The target is a SnoaL-like domain-containing protein from Nocardioidaceae: MQRTGVTADLEGFDQVYRHHVDRVVDGDLPAVLSDMADGSVPQVFVGVETPRGAVDGFDIRSVSLDGDRAVGECVYTTAGASIGLRSGWSHDGSTWKADRLENFQP

The starting binder is a nanobody, numbered sequentially along its chain: QVKLEESGGGSVQTGGSLRLTCAASGRTSSIDYMGWFRQAPGKEREFVSGISWSTGSTGYADSVKGRFTISRDNAKNTVDLQMNSLKPEDTAIYYCAAIDPRNTYLSDVIWAYWGQGTQVTVSS

The predicted pose of the binder on its target:
């Protein structure tokens, strides 16, 4: 949750995150990886379970902002299983990039 | 099993170009995504570019956007990385990698197949 500011100070994180989620749902892995900060892949995935195969649905549980940092939480449904993914994002003055990733229990 | 072999590495001056090729062989029908990673001395391996085998969708690290272009040739089972406007910061061992969608284990599971690497050196 949610938090303070109705919209991002630095423009459009809600939209950026939704586009990121759409890319995950579409299985467009190259585009998903383009959302990740330079140098974070593949290390950011260590210890993290990610959706594999067709994604049947998603549920964005939380989007929160604090200055130039943001967190998105989404549950993805694949073949009868659910995977909660929490991603941390930073704004570098030009764009938002994900630099942290962890699972959460949906 | 899938085998990946890189070629096209070498030495070039700043501003130069190189084209890397990754050839896939073996049970290539299981490949969904291929990509390039690089590792500079003393640094961790990092994503450079990737391409979807089926759709041709591409992705790039910000540090290479506009200078590098990834492409595929499904008939030859190859993926190329055209590297233009090379900088000393691009010096690294470049690795081709591929994803086996059947593998769901953690960590390096996303990139299940790796080549041996090819050295790219960009001098001032």
């Amino acid at each position: 949750m949610q938090r303070t500011g109705v919209t991002a100070d630095l423009e459009g994180f809600d939209q950026v995150y939704r586009h990121h989620v759409d890319r995950v749902v579409d299985g467009d892995l190259p585009a998903v990886l383009s959302d990740m900060a330079d140098g974070s892949v593949p290390q950011v995935f260590v210890g993290v379970e990610t959706p594999r195969g067709a994604v049947d649905g998603f549920d964005i549980r939380s989007v929160s902002l604090d200055g130039d940092r943001a967190v998105g939480e989404c549950v993805y449904t694949t073949a009868g299983a659910s995977i909660g993914l929490r991603s941390g994002w930073s704004h570098d003055g030009s764009t938002w990039k994900a630099d942290r990733l962890e699972n959460f229990q949906p | 099993q899938v085998k990946l072999e890189e070629s096209g590495g070498g030495s070039v001056q700043t501003g130069g170009s190189l084209r890397l090729t990754c050839a896939a062989s073996g049970r290539t029908s299981s490949i969904d995504y291929m990509g390039w990673f690089r590792q500079a001395p003393g640094k961790e391996r990092e994503f450079v570019s990737g391409i979807s085998w089926s759709t041709g969708s591409t992705g790039y690290a910000d540090s290479v956007k506009g200078r590098f272009t990834i492409s595929r040739d499904n008939a030859k089972n190859t993926v190329d990385l055209q590297m233009n406007s090379l900088k000393p910061e691009d010096t690294a061992i470049y690795y081709c990698a591929a994803i086996d969608p059947r593998n769901t284990y953690l960590s390096d599971v996303i990139w299940a197949y790796w080549g041996q690497g090819t050295q790219v050196t960009v001098s001032s």

Every structure and binding outcome here is a computer prediction, and none has been measured.

In a word or two, what is the predicted effect of A112D on binding? Steep decline. The binder's Ala112, in CDR3, has no steady target contact. With a charged aspartate there, the complex cannot be modelled reliably, and the contacts do not say why.

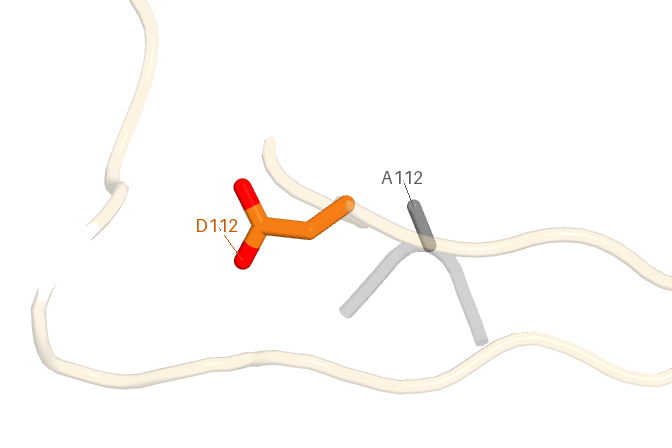
Close-up of A112D, with the old side chain gray and the new one orange; target residues, blue in these views, are too distant to appear. Throughout, dashed lines are the polar contacts of just the one model drawn; some don't hold up in repeat predictions, and the text doesn't count them.

Which way does predicted binding move with R102K, L106H and S107R? Sharply downward. These CDR3 positions only graze the target: Arg102 at its Arg52, Leu106 at its Val48 and Ser107 along Phe45 to Gly47. The variant has no dependable placement, and no single substitution can be blamed.

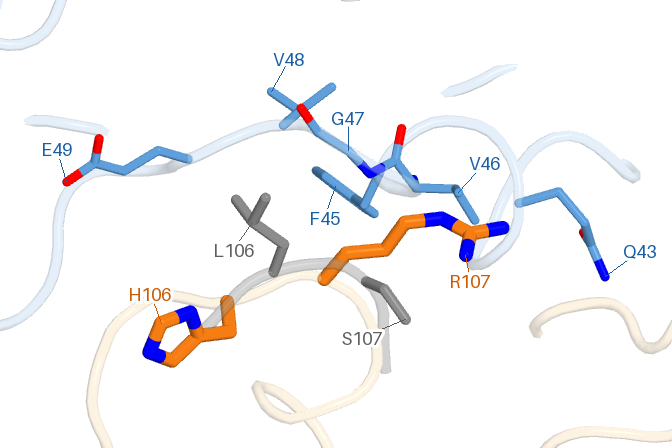
Overlay of L106H and S107R near target Phe45, Val46, Gly47 and Val48.

Is the T104L, I110L variant expected to keep, gain or lose binding? Likely to lose a great deal. In CDR3, Thr104 brushes the target's Arg52 and Ile110 rests against its Phe45. The leucines remove a hydroxyl and shift a side-chain branch, but the new complex is too uncertain to show which matters.

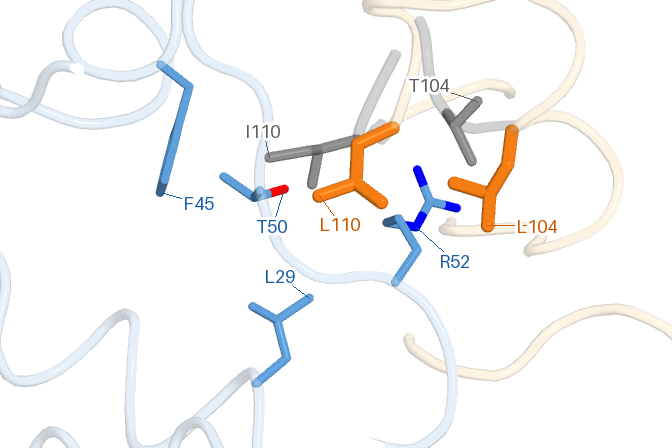
Overlay of T104L and I110L near target Phe45, Thr50 and Arg52.

What is your best estimate: does V109S strengthen, weaken or preserve binding? Weakens it greatly, by this estimate. Val109 in CDR3 has no lasting target contact, so nothing at the interface explains why a small, polar serine leaves the complex unresolved.

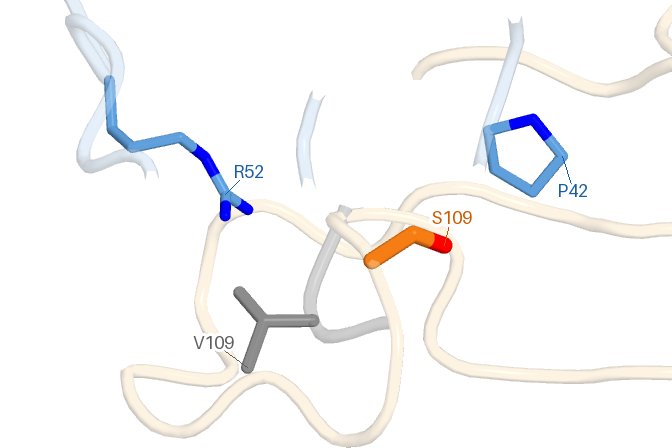
Overlay of V109S near target Pro42 and Arg52.

Briefly, what is the computed consequence of I51A, T58L and S107G? Major decline. In CDR2, Ile51 lightly touches the target's Pro30, and Thr58 its Pro30 and Ala31; Ser107 skims its Phe45 to Gly47. No reliable complex emerges. Alanine and glycine might loosen the binder's loops, though their effects cannot be separated from the leucine's.

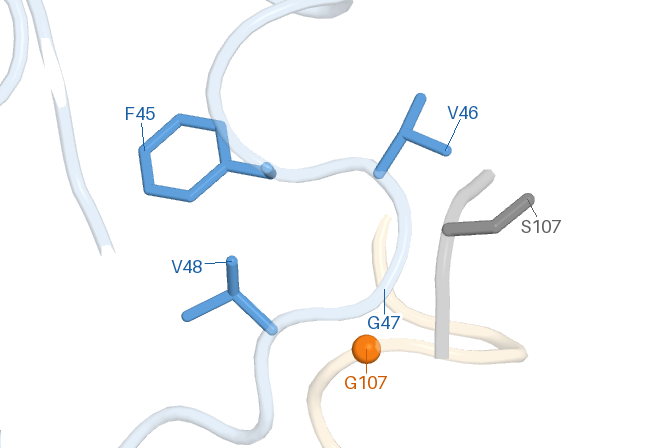
Overlay of S107G near target Phe45, Val46, Gly47 and Val48.

In which direction do Y33V, L106Y and I110L take predicted binding? Upward. Tyr33 in CDR1 lies against the target's Leu29 and Pro30 and hydrogen-bonds to its Gly27 backbone. Valine gives up the bond but keeps both nonpolar contacts, suggesting that a compact hydrophobic group is enough. In CDR3, position 106 loses its faint touch on the target's Val48, and position 110 its steady contact with Phe45. These losses do not explain the gain, which belongs to the three substitutions together. This becomes the best design so far.

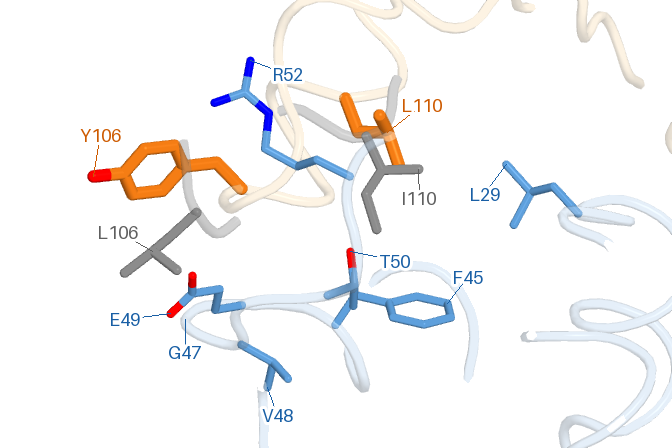
Close-up of L106Y and I110L near target Phe45, Val48 and Glu49.

Should we expect G50D to keep, gain or lose binding? Likely to lose much of it. Gly50 in CDR2 just reaches the target's Pro30, and the aspartate variant finds no convincing placement. There may be too little room for a side chain beside this nonpolar patch.

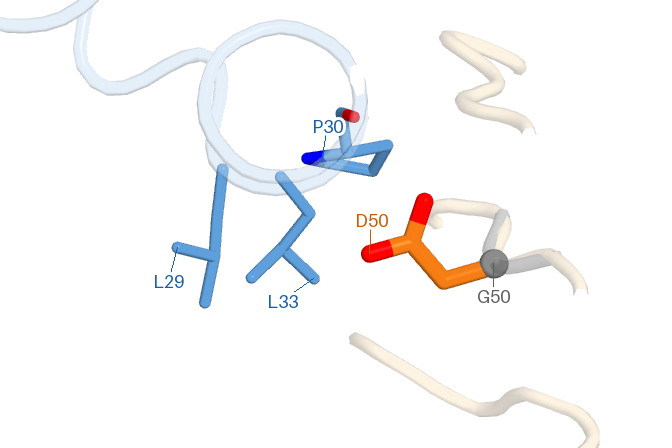
Overlay of G50D near target Leu29, Pro30 and Leu33.

Would you estimate that S107R alone strengthens, weakens or preserves binding? Weakens it severely, by this estimate. The binder's Ser107 grazes the target's Phe45 and Val46. With arginine the complex becomes uncertain, perhaps because a long, charged side chain fits poorly beside them.

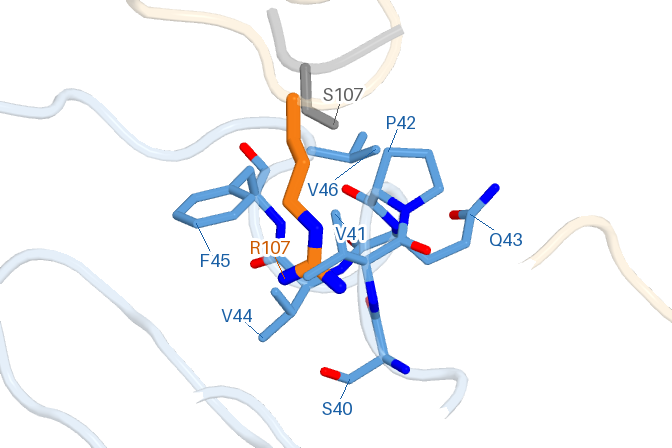
Overlay of S107R near target Pro42, Gln43, Phe45 and Val46.

How would you sum up the predicted effect of S107E? Steep decline. Glutamate replaces the same serine beside the target's Phe45 and Val46, and again no trustworthy complex results. Since both charges fare badly, length may matter more than sign.

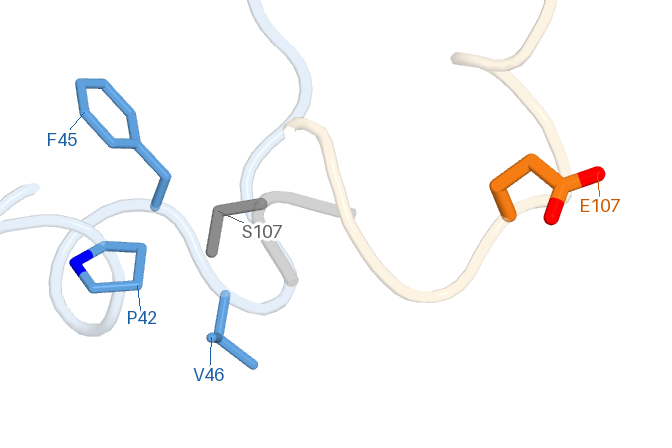
Overlay of S107E near target Pro42, Phe45 and Val46.

Where does modelled binding go with G50L, I51L and G59S? Far downward. All three CDR2 positions lightly touch the target's Pro30, and Gly59 also reaches its Ser34. The variant cannot be placed with confidence. Crowding where the glycines were would fit the G50D result, but this round does not isolate it.

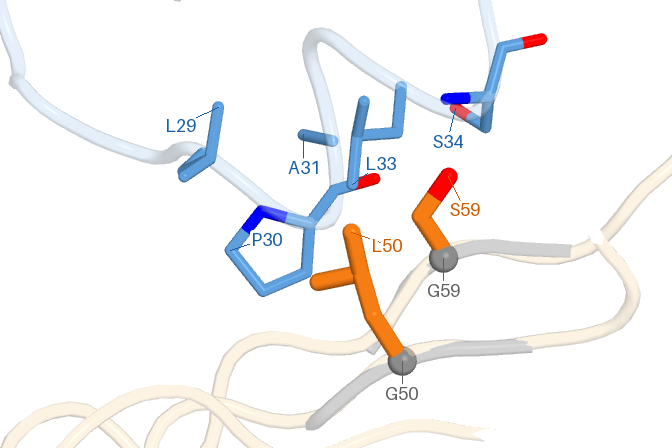
Overlay of G59S and G50L near target Pro30, Leu33 and Ser34.

Is the V33Y, Y105G, V109S variant expected to keep, gain or lose binding? Likely to lose heavily. The binder's Val33 sits against the target's Leu29 and Pro30, its Tyr105 leans on the target's Glu49, and its Val109 has no steady partner. The new complex is unresolved. Removing the ring at 105 may be costly, but the other substitutions could contribute.

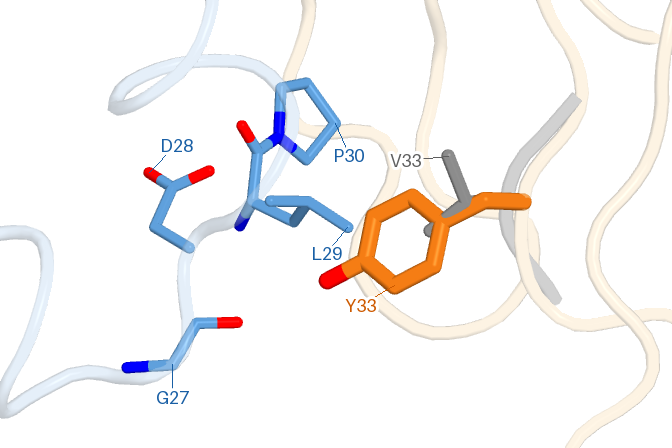
Overlay of V33Y near target Gly27, Asp28, Leu29 and Pro30.

By your estimate, do V33I, S57I and R102K strengthen, weaken or preserve binding? They are predicted to weaken it greatly, leaving no reliable complex. Ser57 in CDR2 hydrogen-bonds to the target's Asp28, which an isoleucine side chain cannot do. That is one possible cause, alongside extra bulk against the target's Leu29 and Pro30 and a shorter basic side chain near its Arg52.

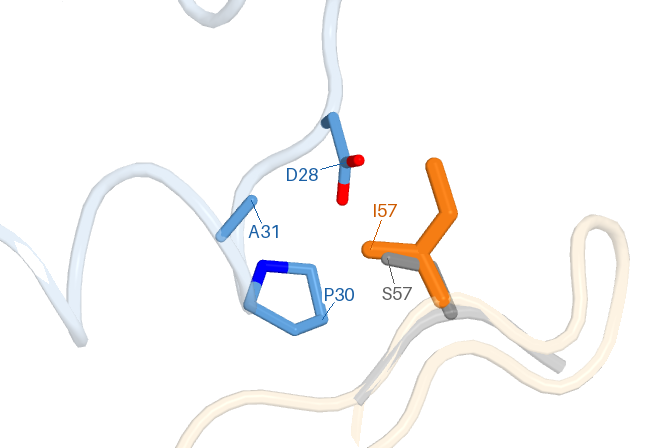
Overlay of S57I near target Asp28, Pro30 and Ala31.

What is the predicted consequence of S107D? Negligible. The binder's light touch on the target's Phe45 and Val46 disappears at this position, while its Leu110 settles against Phe45. Aspartate is shorter than glutamate or arginine, which may be why it is tolerated. The best design so far keeps serine.

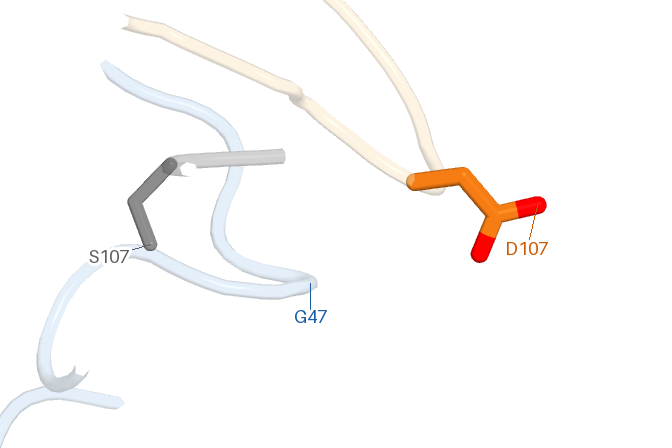
Overlay of S107D near target Gly47.

Which way does computed binding move with T104L and A112D? Upward. The binder's Thr104 brushes the target's Thr50 and Arg52, whereas Leu104 has no steady contact. Asp112 forms a salt bridge with that Arg52, which alanine could not offer. Elsewhere, the binder's Ser52 meets the target's Pro30, and its Leu110 meets Phe45. The charge pairing plausibly helps, but both substitutions appeared in much poorer variants of the starting design, so context seems to matter. Both are carried forward.

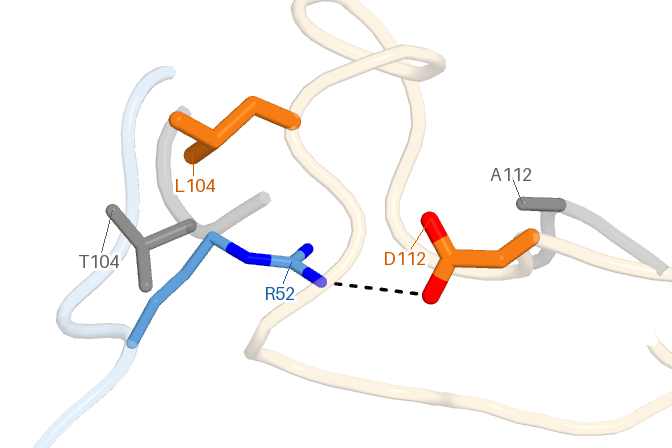
Overlay of T104L and A112D near target Arg52.

On this new background, is V109S expected to keep, gain or lose binding? Likely to gain. The binder's Val109 grazes the target's Arg52, while Ser109 lightly touches its Pro42, Phase 45 side of the site instead, together with Val46. Such faint contacts explain little, though CDR3 may sit differently. A substitution that was harmful in the starting design now joins the best design so far.

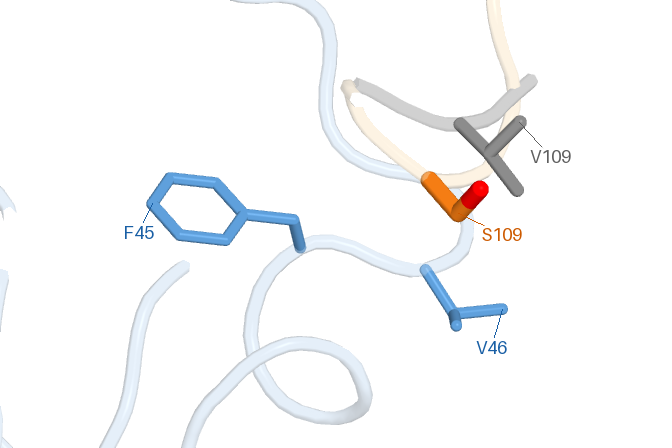
Close-up of V109S near target Phe45 and Val46.

Would you estimate that W111F strengthens, weakens or preserves binding? Roughly preserves it, by this estimate. Either ring at this CDR3 position rests on the target's Leu33, suggesting that the smaller one suffices. A backbone hydrogen bond between the binder's Asp108 and the target's Gly47 is lost. Tryptophan stays.

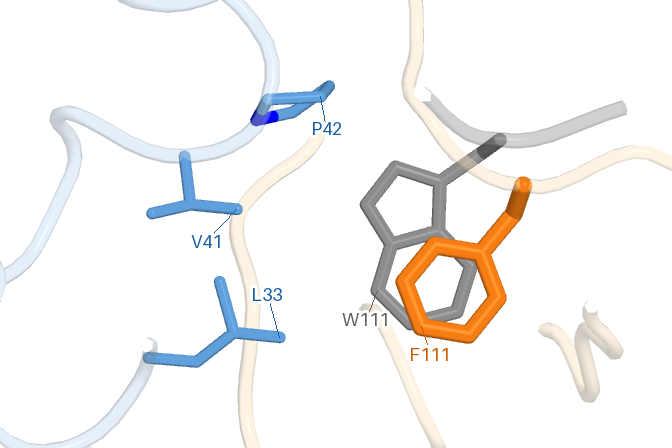
Close-up of W111F near target Leu33, Val41 and Pro42.

Briefly, what is the predicted effect of V33I, T58I and G59R? Major decline. The binder's Val33 contacts the target's Leu29 and Pro30, while its Thr58 and Gly59 skim the helix at Pro30 and Ser34. All three replacements are larger and may crowd this surface, but no dependable complex is available to show it.

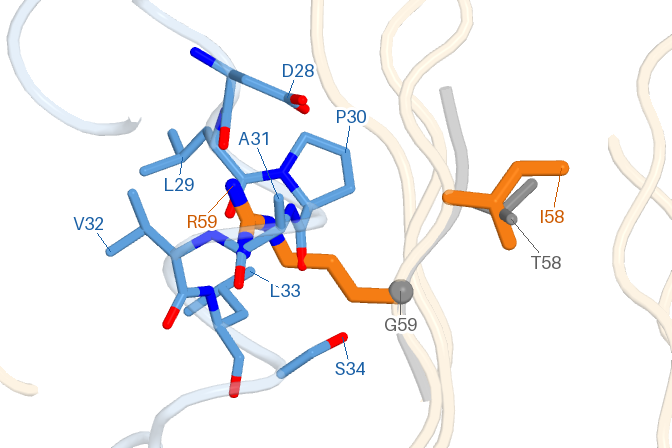
Overlay of G59R and T58I near target Pro30, Ala31 and Ser34.

The best design overall carries Y33V, T104L, L106Y, V109S, I110L and A112D. It is predicted to bind far better than the start, with a confidently modelled interface: QVKLEESGGGSVQTGGSLRLTCAASGRTSSIDVMGWFRQAPGKEREFVSGISWSTGSTGYADSVKGRFTISRDNAKNTVDLQMNSLKPEDTAIYYCAAIDPRNLYYSDSLWDYWGQGTQVTVSS

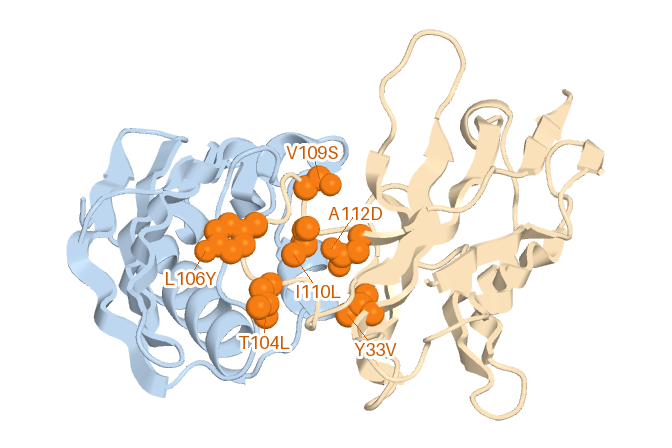
The whole final complex, with the target pale blue, the binder pale orange and the side chains that differ from the start as orange spheres.

The predictions favor a binder that covers the target's nonpolar patches with hydrophobic side chains. The binder's Val33 and Ile99 meet Leu29, with Val33 also on Pro30, and its Leu110 meets Phe45. Its aromatic Phe37, Phe47 and Trp111 cover the target's Leu33, Val41 and Pro42, and phenylalanine serves about as well at 111.

Around these patches, the models favor matched polar partners. The binder's Asp112 and Asp62 pair with the target's Arg52 and Lys97, and its Ser57 and Ser63 hydrogen-bond to Asp28 and Asp38. The binder's backbone adds bonds to the target's Ser34, Asp38, Val41, Gln43, Gly47 and Arg52.

The predictions argue against long, charged side chains at binder position 107 and, less conclusively, against replacing Gly50, Ser57 or Gly59. They also favor judging each CDR3 substitution in its setting, since the same change can be predicted to hurt one design and help another.